Designing a minibinder against Acb1

A tryptophan on one helix marks the binding site on this target, Acb1 from Yoloswagvirus, a phage protein that counters bacterial CBASS immunity. The site also takes in a second helix and a loop running into a strand. Every structure and outcome here comes from computation, and none from experiment.

Target sequence: MMKVTLPISNSSAQDSAGGYWEVRPDGPSEQVIRQIASSIMDLDDLADDLHVTLAYDNTNPQVAAELMPDAEFHATISGVALFGAGDNSILVLLLDSPELQAEHQRIHACGCAKFDHSPYNPHVSIKKDAQQRDLDFLQDWLLKPGTPPIDLLFTGQRREHLDAE

Starting binder, 66 residues, facing the site with two helices: MESEDEMRERLLREIDEFKAQLLEAYLERYPGLSEEQREAFVQWLEDGRDLFLDYWMDRAREERER

This is the structural model for those sequences.
């Protein structure tokens, strides 16, 4: 089926700063992520808004990427990492997903320039202020050879405008 | 104050609960799993038991010292 894409006016009065596109896990996928997170943290500390960032551009208010709210994106947990610096490290689940990679590229083709020089590393952030031992633990059990694949489904794409308030 | 033996016993129960909850979530995500695939996932969780206990004991000891 041919995808229908309609141009969106670049002069929208409500767009004063770039954009932020994300998807969220479906119900069953969210529960798997929550149970994995429970191995390293109190679930009361887990954010309610688990998500994968698709694209972010805080400088181009004219980005006109069509929102795909019903699109589904399959991903496999492929790694774990600590993002950030020093005491502000965030532990993330890294995802392997050709579909998320393609959607990131589609949005960038519409003028989103945030990741011009970096590879897109789709991920779900799960633990703020994480320690190396948390990473080592997840690597040792979640990613050891022979681990059954953990496939997730993301959908519900939304865009948020980044207002300076 | 909880002894080391009491902490270990509690954490073993919590690990069993964690494994059950993760299995339940996994089966909900994959409702068509074969019995062989289900058993592989259960075995994978069992193989990790000592690793979970070591890590959870270390966290619990650190919290007790705060």
């Amino acid at each position: 089926m041919m995808k229908v894409t309609l141009p969106i006016s670049n002069s929208s009065a409500q767009d004063s700063a770039g954009g932020y596109w994300e998807v969220r896990p479906d119900g069953p996928s969210e529960q798997v992520i929550r149970q994995i997170a429970s191995s390293i943290m109190d679930l009361d500390d887990l954010a309610d808004d688990l998500h994968v960032t698709l694209a972010y551009d805080n400088t181009n208010p004219q980005v006109a990427a069509e929102l795909m709210p019903d699109a589904e994106f399959h991903a496999t947990i492929s790694g774990v990492a600590l993002f950030g610096a020093g005491d502000n490290s965030i532990l993330v689940l890294l995802l392997d997903s050709p579909e998320l990679q393609a959607e990131h590229q589609r949005i960038h083709a519409c003028g989103c320039a945030k990741f011009d020089h970096s590879p897109y590393n789709p991920h779900v952030s799960i633990k703020k202020d994480a320690q190396q031992r948390d990473l080592d633990f997840l690597q040792d059990w979640l990613l050891k050879p022979g681990t059954p694949p953990i496939d997730l489904l993301f959908t519900g794409q939304r865009r948020e405008h980044l207002d300076a308030e | 104050m909880e002894s080391e033996d009491e902490m270990r016993e509690r954490l073993l129960r919590e690990i069993d609960e964690f494994k059950a909850q993760l299995l339940e979530a996994y089966l909900e995500r994959y409702p068509g799993l074969s019995e062989e695939q289900r058993e592989a996932f259960v075995q994978w969780l069992e193989d990790g038991r000592d690793l979970f206990l070591d890590y959870w004991m270390d966290r619990a000891r650190e919290e007790r010292e705060r």

Binder E36, on the second helix, has no steady contact with the target, so how does predicted affinity change with E36→A? It holds steady, and the starting design remains the current lead. Alanine finds no partner either, and binder Q21 slips off target Q35 at no evident cost.

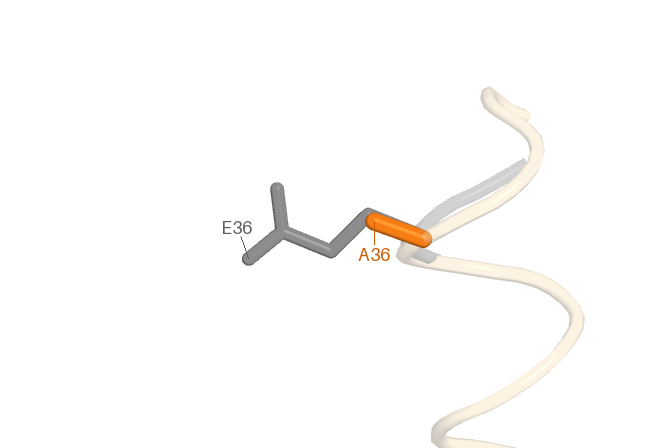
E36→A, with the old side chain gray and the new one orange; target residues, blue in other close-ups, are too distant to appear. In every panel, a dashed line is a polar contact in that particular model; the text follows the consensus of the predictions, so the two can differ.

Binder F18 rests against target S39 and W141, A25 meets target Q31 and V32, and R59 hydrogen-bonds to the target backbone at S39 and I40. After F18→V/A25→V/R59→Q, how well does this candidate bind? Far less well, the prediction says. V25 adds target Q35 and Q59 bonds to target R133 instead, while V18 only grazes the surface and misses W141. That lost packing may matter, but the swaps cannot be separated here.

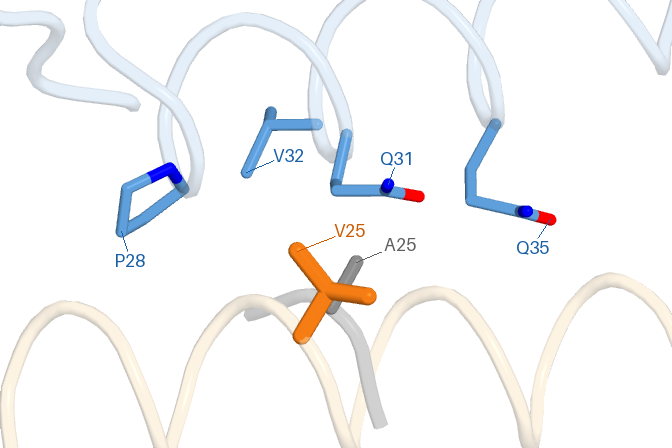
A25→V beside target P28, Q31, V32 and Q35.

Binder W56 leans on target S39 and hydrogen-bonds to its backbone. Does W56→F compromise recognition of the target? No, predicted recognition is unaffected, and the current lead stays. Phenylalanine keeps the packing but has no ring nitrogen to donate the bond, which suggests that this bond is dispensable.

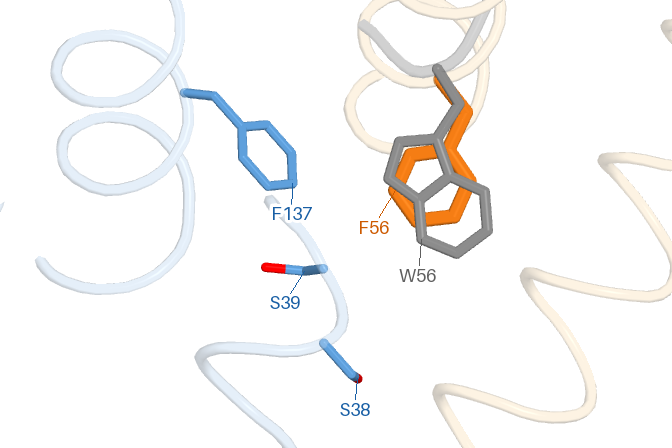
W56→F beside target S38, S39 and F137.

Binder R29 bonds to target S29 and the D151 backbone. Binder Y55 lies among target I40, R133 and F137 and bonds to D134, while binder R59 holds the backbone of target S39 and I40. After R29→S/Y55→N/R59→Y, does the binder bind more or less avidly? Much less avidly, as modelled. The new serine bonds to the backbone of target P28, N55 keeps only target F137, and Y59 shifts to target M41, D42 and R133. The new contacts apparently cannot replace the old ones, though no single swap can be blamed.

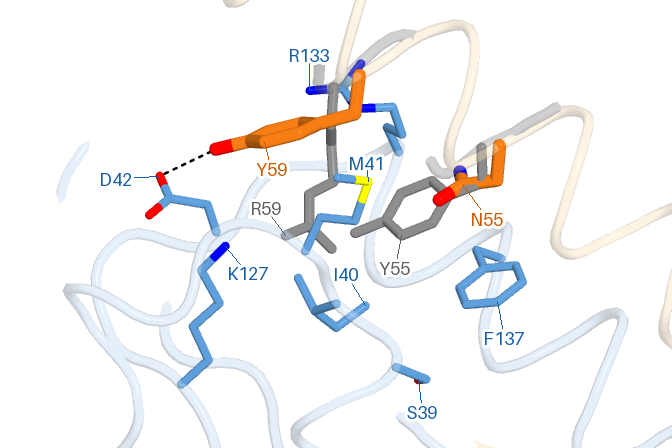
R59→Y and Y55→N among target residues including I40, M41, D42, R133 and F137.

Binder L22 sits against target Q35 and W141, L51 against target F137, D140 and W141, and W56 against target S39. What does L22→G/L51→M/W56→F do to the interaction? It is predicted to loosen it greatly. The binder cannot be placed reliably, so there are no new contacts to read. As W56→F was harmless alone, suspicion falls on the others, especially glycine, which removes a side chain and tends to destabilize helices.

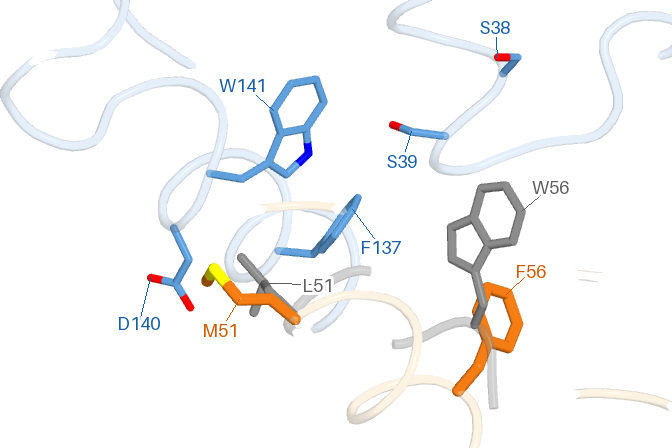
L51→M and W56→F, laid onto the current lead's pose, beside target S39, F137, D140 and W141.

Binder E62 forms a salt bridge with target R133, L22 touches target Q35 and W141, and R59 bonds to target S39 and I40. Does L22→K/R59→K/E62→R bring stronger binding than the current lead's? No, computed binding weakens sharply, and the arrangement of the complex becomes uncertain. A charge in place of a packed leucine could be responsible, as could an arginine facing another arginine.

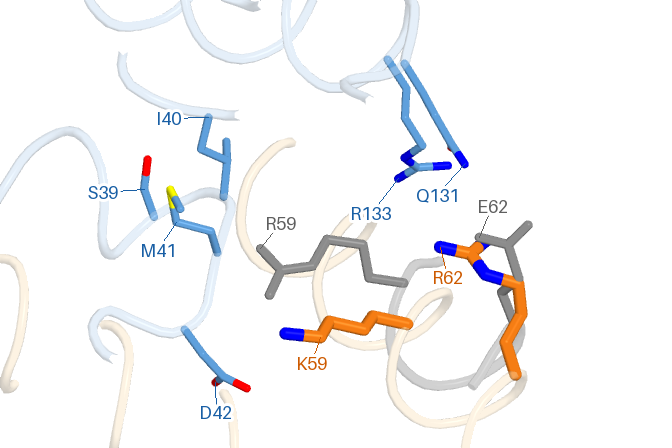
R59→K and E62→R near target S39, I40, D42 and R133.

How does predicted affinity change with L22→N alone, replacing the binder leucine that lies on target Q35 and W141? It falls steeply, and no trustworthy complex emerges. This candidate isolates position 22. Asparagine is close to leucine in size but polar, and a poorer helix former, so the likely need is for a nonpolar side chain against the target's tryptophan.

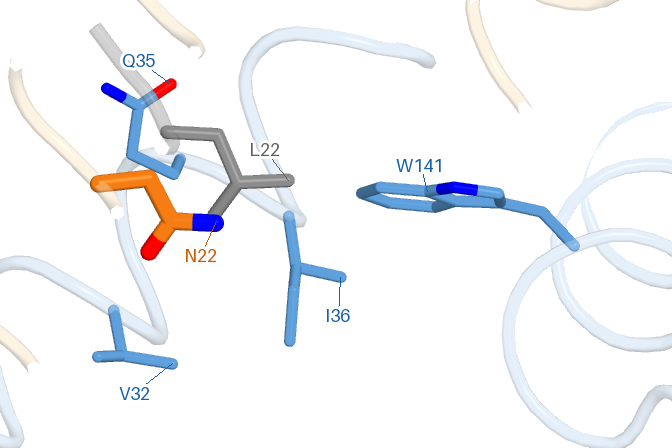
L22→N with target V32, Q35, I36 and W141.

Binder F41 rests on target P148, while binder L22 and L51 both touch target W141. After L22→Q/F41→V/L51→M, how well is the binder expected to bind? Far less well than before. All three new side chains keep their predecessors' partners, but binder Q21 and A25 lose their hold on target Q31, V32 and Q35. A polar residue at 22 is again a plausible cause, although the other swaps may contribute.

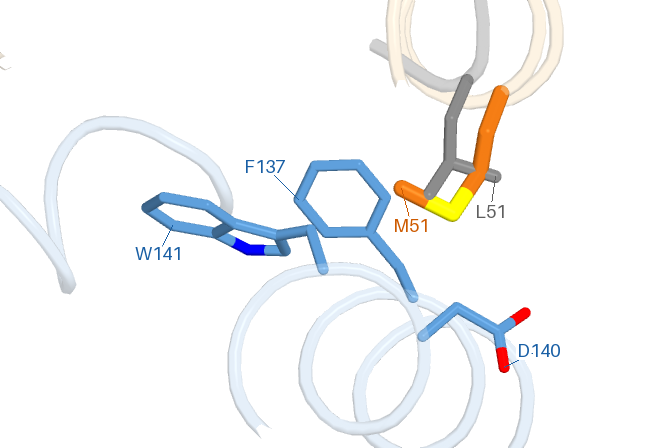
L51→M against target F137, D140 and W141.

Binder F52 nestles against two target rings, F137 and W141. Does F52→E compromise recognition? Yes, predicted recognition is badly compromised, and the binder has no dependable placement. Glutamate probably fails twice over, giving up aromatic packing and putting a charge where it is costly to shield from water.

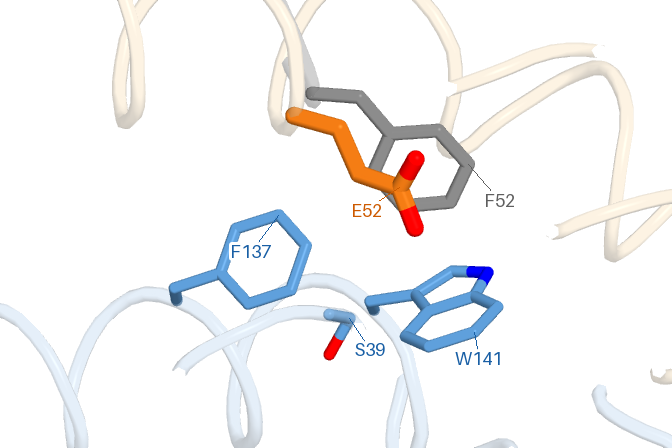
F52→E with target S39, F137 and W141.

After F18→L, which replaces the binder ring touching target S39 and W141, does the binder bind more or less avidly? Apparently neither, since modelled binding looks unchanged, and the swap is not kept. L18 meets target S38 and S39 but leaves W141. Small gains elsewhere, including a hydrogen bond from binder Q21 to target Q35, may compensate.

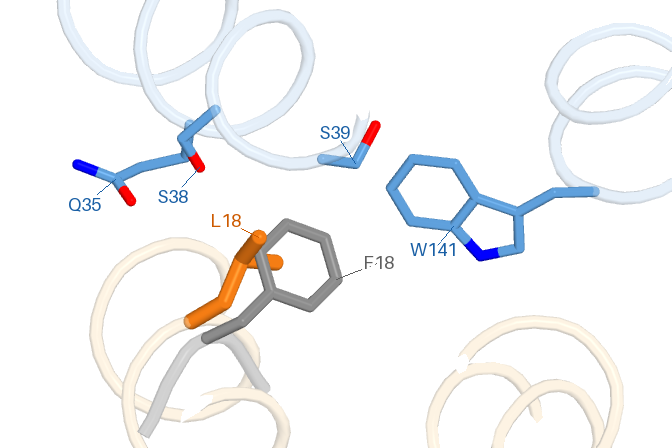
F18→L beside target Q35, S38, S39 and W141.

Binder G48 sits within the second helix and makes no lasting contact with the target. What does G48→S do to the interaction? It tightens the predicted interaction, and this candidate becomes the current lead. Serine only brushes target W141. Binder F18 gains target Q35 and binder F52 gains target S39, while binder Q21 and R59 each lose a contact. These shifts do not clearly explain the gain; replacing a flexible glycine may steady the helix.

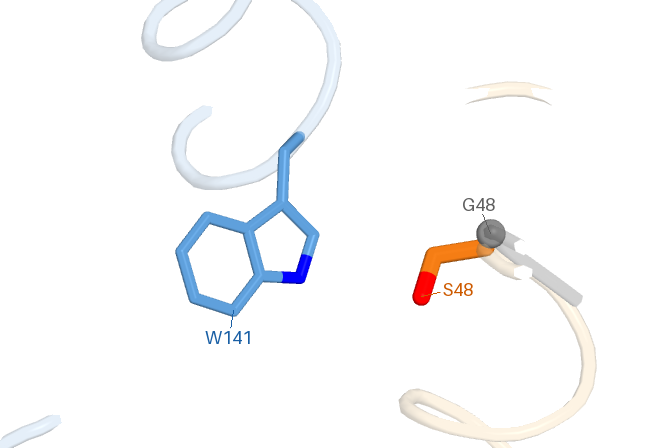
G48→S next to target W141.

Binder L51 spans target F137, D140 and W141. Does L51→S bring stronger binding than the current lead's? No, predicted binding weakens. Serine forms a hydrogen bond with target D140 but reaches neither ring, and one polar bond seems a poor exchange for that nonpolar cover.

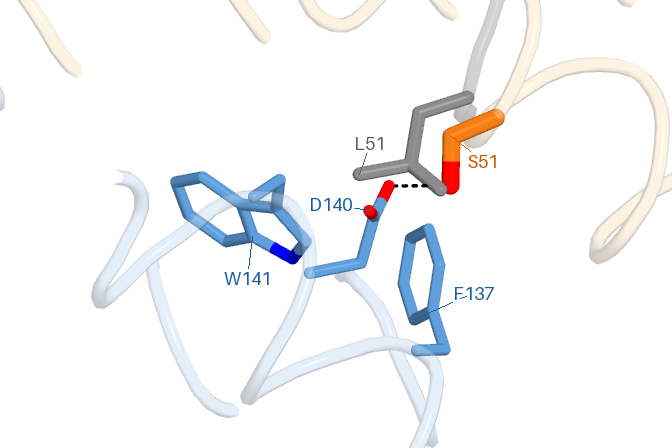
L51→S beside target F137, D140 and W141.

Binder L22 still touches target Q35 and W141, F41 target P148, and W56 target S39. How does predicted affinity change with L22→F/F41→V/W56→F? It rises, and all three swaps join S48 in the current lead. Each new residue keeps the same packing partners, although the hydrogen bonds from binder position 56 to target S39 and from binder W44 to target T147 disappear. Phenylalanine may fill the space beside W141 better than leucine, which would fit the losses seen with glycine and polar residues at 22. Still, it is never tested alone, so the credit belongs to the trio.

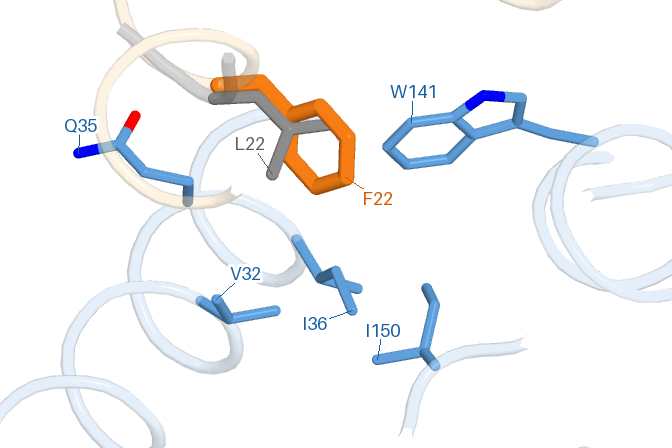
L22→F among target V32, Q35, I36, W141 and I150.

Binder F18 now contacts target Q35, S39 and W141, and binder Y26 and Y30 bond to the target backbone at P149 and D151, respectively. After F18→M/Y26→K/Y30→E, how well does the binder bind? About as well as before, by prediction, so the current lead stands. M18 settles on target S38 and S39. K26 and E30 preserve both backbone bonds, which may explain the tolerance, even though E30 brings its negative charge close to that of target D151.

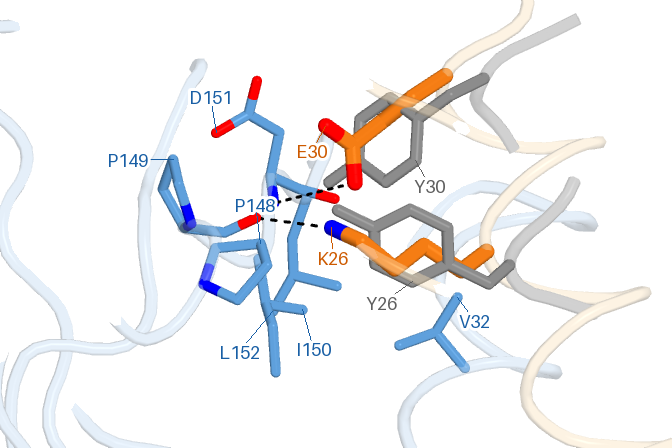
Y30→E and Y26→K along target P148, P149, I150, D151 and L152.

In the current lead, binder R59 bonds to the backbone of target S39 and lies against I40. Does R59→Q compromise recognition? No, computed recognition is unaffected, and arginine stays. Glutamine bonds to target R133 instead, apparently a fair trade. This hints that the earlier loss with F18→V/A25→V/R59→Q owed more to the valines, though the lead has since changed.

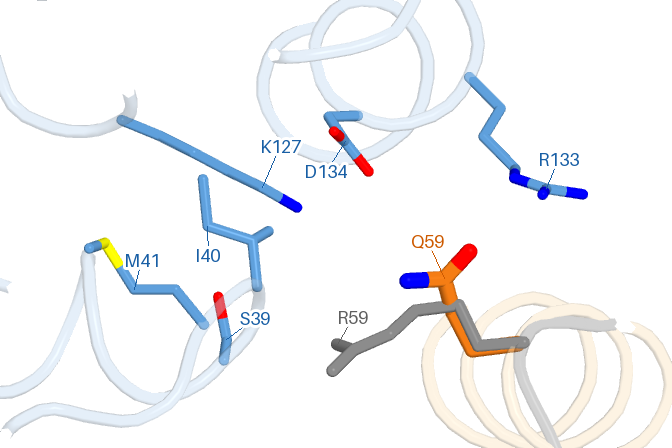
R59→Q near target S39, I40, R133 and D134.

Binder E28, on the first helix, only skims target P28. After E28→D, does the binder bind more or less avidly? Neither, it seems: predicted binding looks unchanged, and the swap is not kept. Aspartate has the same charge and the same glancing contact, so there is probably little to gain or lose.

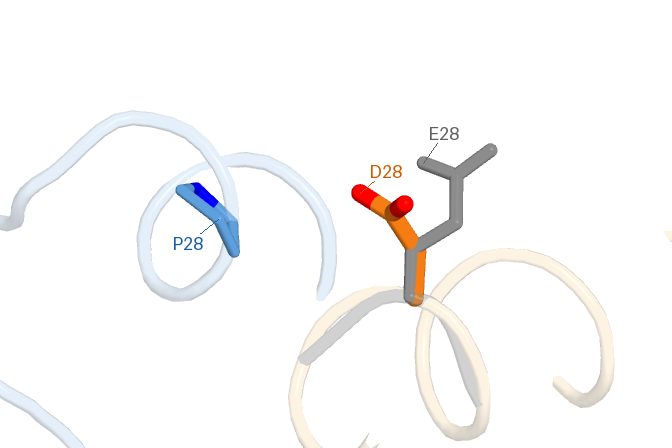
E28→D beside target P28.

The best design overall carries L22→F/F41→V/G48→S/W56→F. It is predicted to bind far better than the start, with a confidently modelled interface.

Final sequence: MESEDEMRERLLREIDEFKAQFLEAYLERYPGLSEEQREAVVQWLEDSRDLFLDYFMDRAREERER

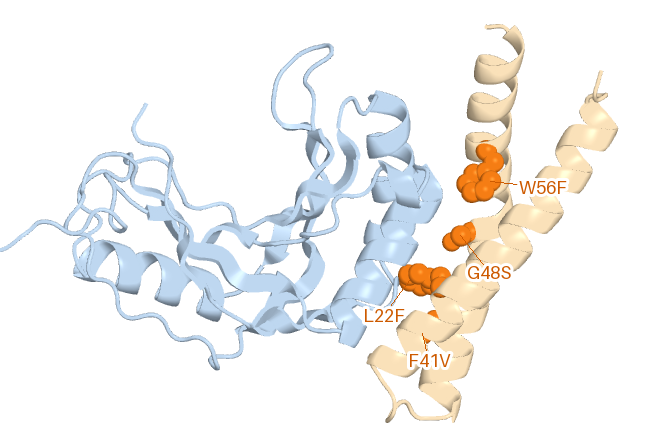
The final complex, with the target pale blue, the binder pale orange and the side chains that differ from the start as orange spheres.

What, then, does this target want from a binder? The predictions favor nonpolar side chains gathered around target W141 and F137: leucine or phenylalanine at binder position 22, leucine at 51 and phenylalanine at 52, with serine preferred to glycine at 48. Binder W44 also lies on W141 and bonds to its backbone, though it is never varied. Position 18 accepts phenylalanine, leucine or methionine, while valine appears only in a much weaker predicted binder.

Around that center, the best design keeps binder R29 bonded to target S29 and D151, Y55 to target D134, and E62 paired with target R133. These are changed only in groups, so their individual worth is uncertain. Binder positions 26, 28, 30, 36, 41, 56 and 59 each tolerate at least one substitute. The predictions argue against glycine or a polar side chain at 22, a negative charge at 52, and giving up the packing at 51 for a hydrogen bond.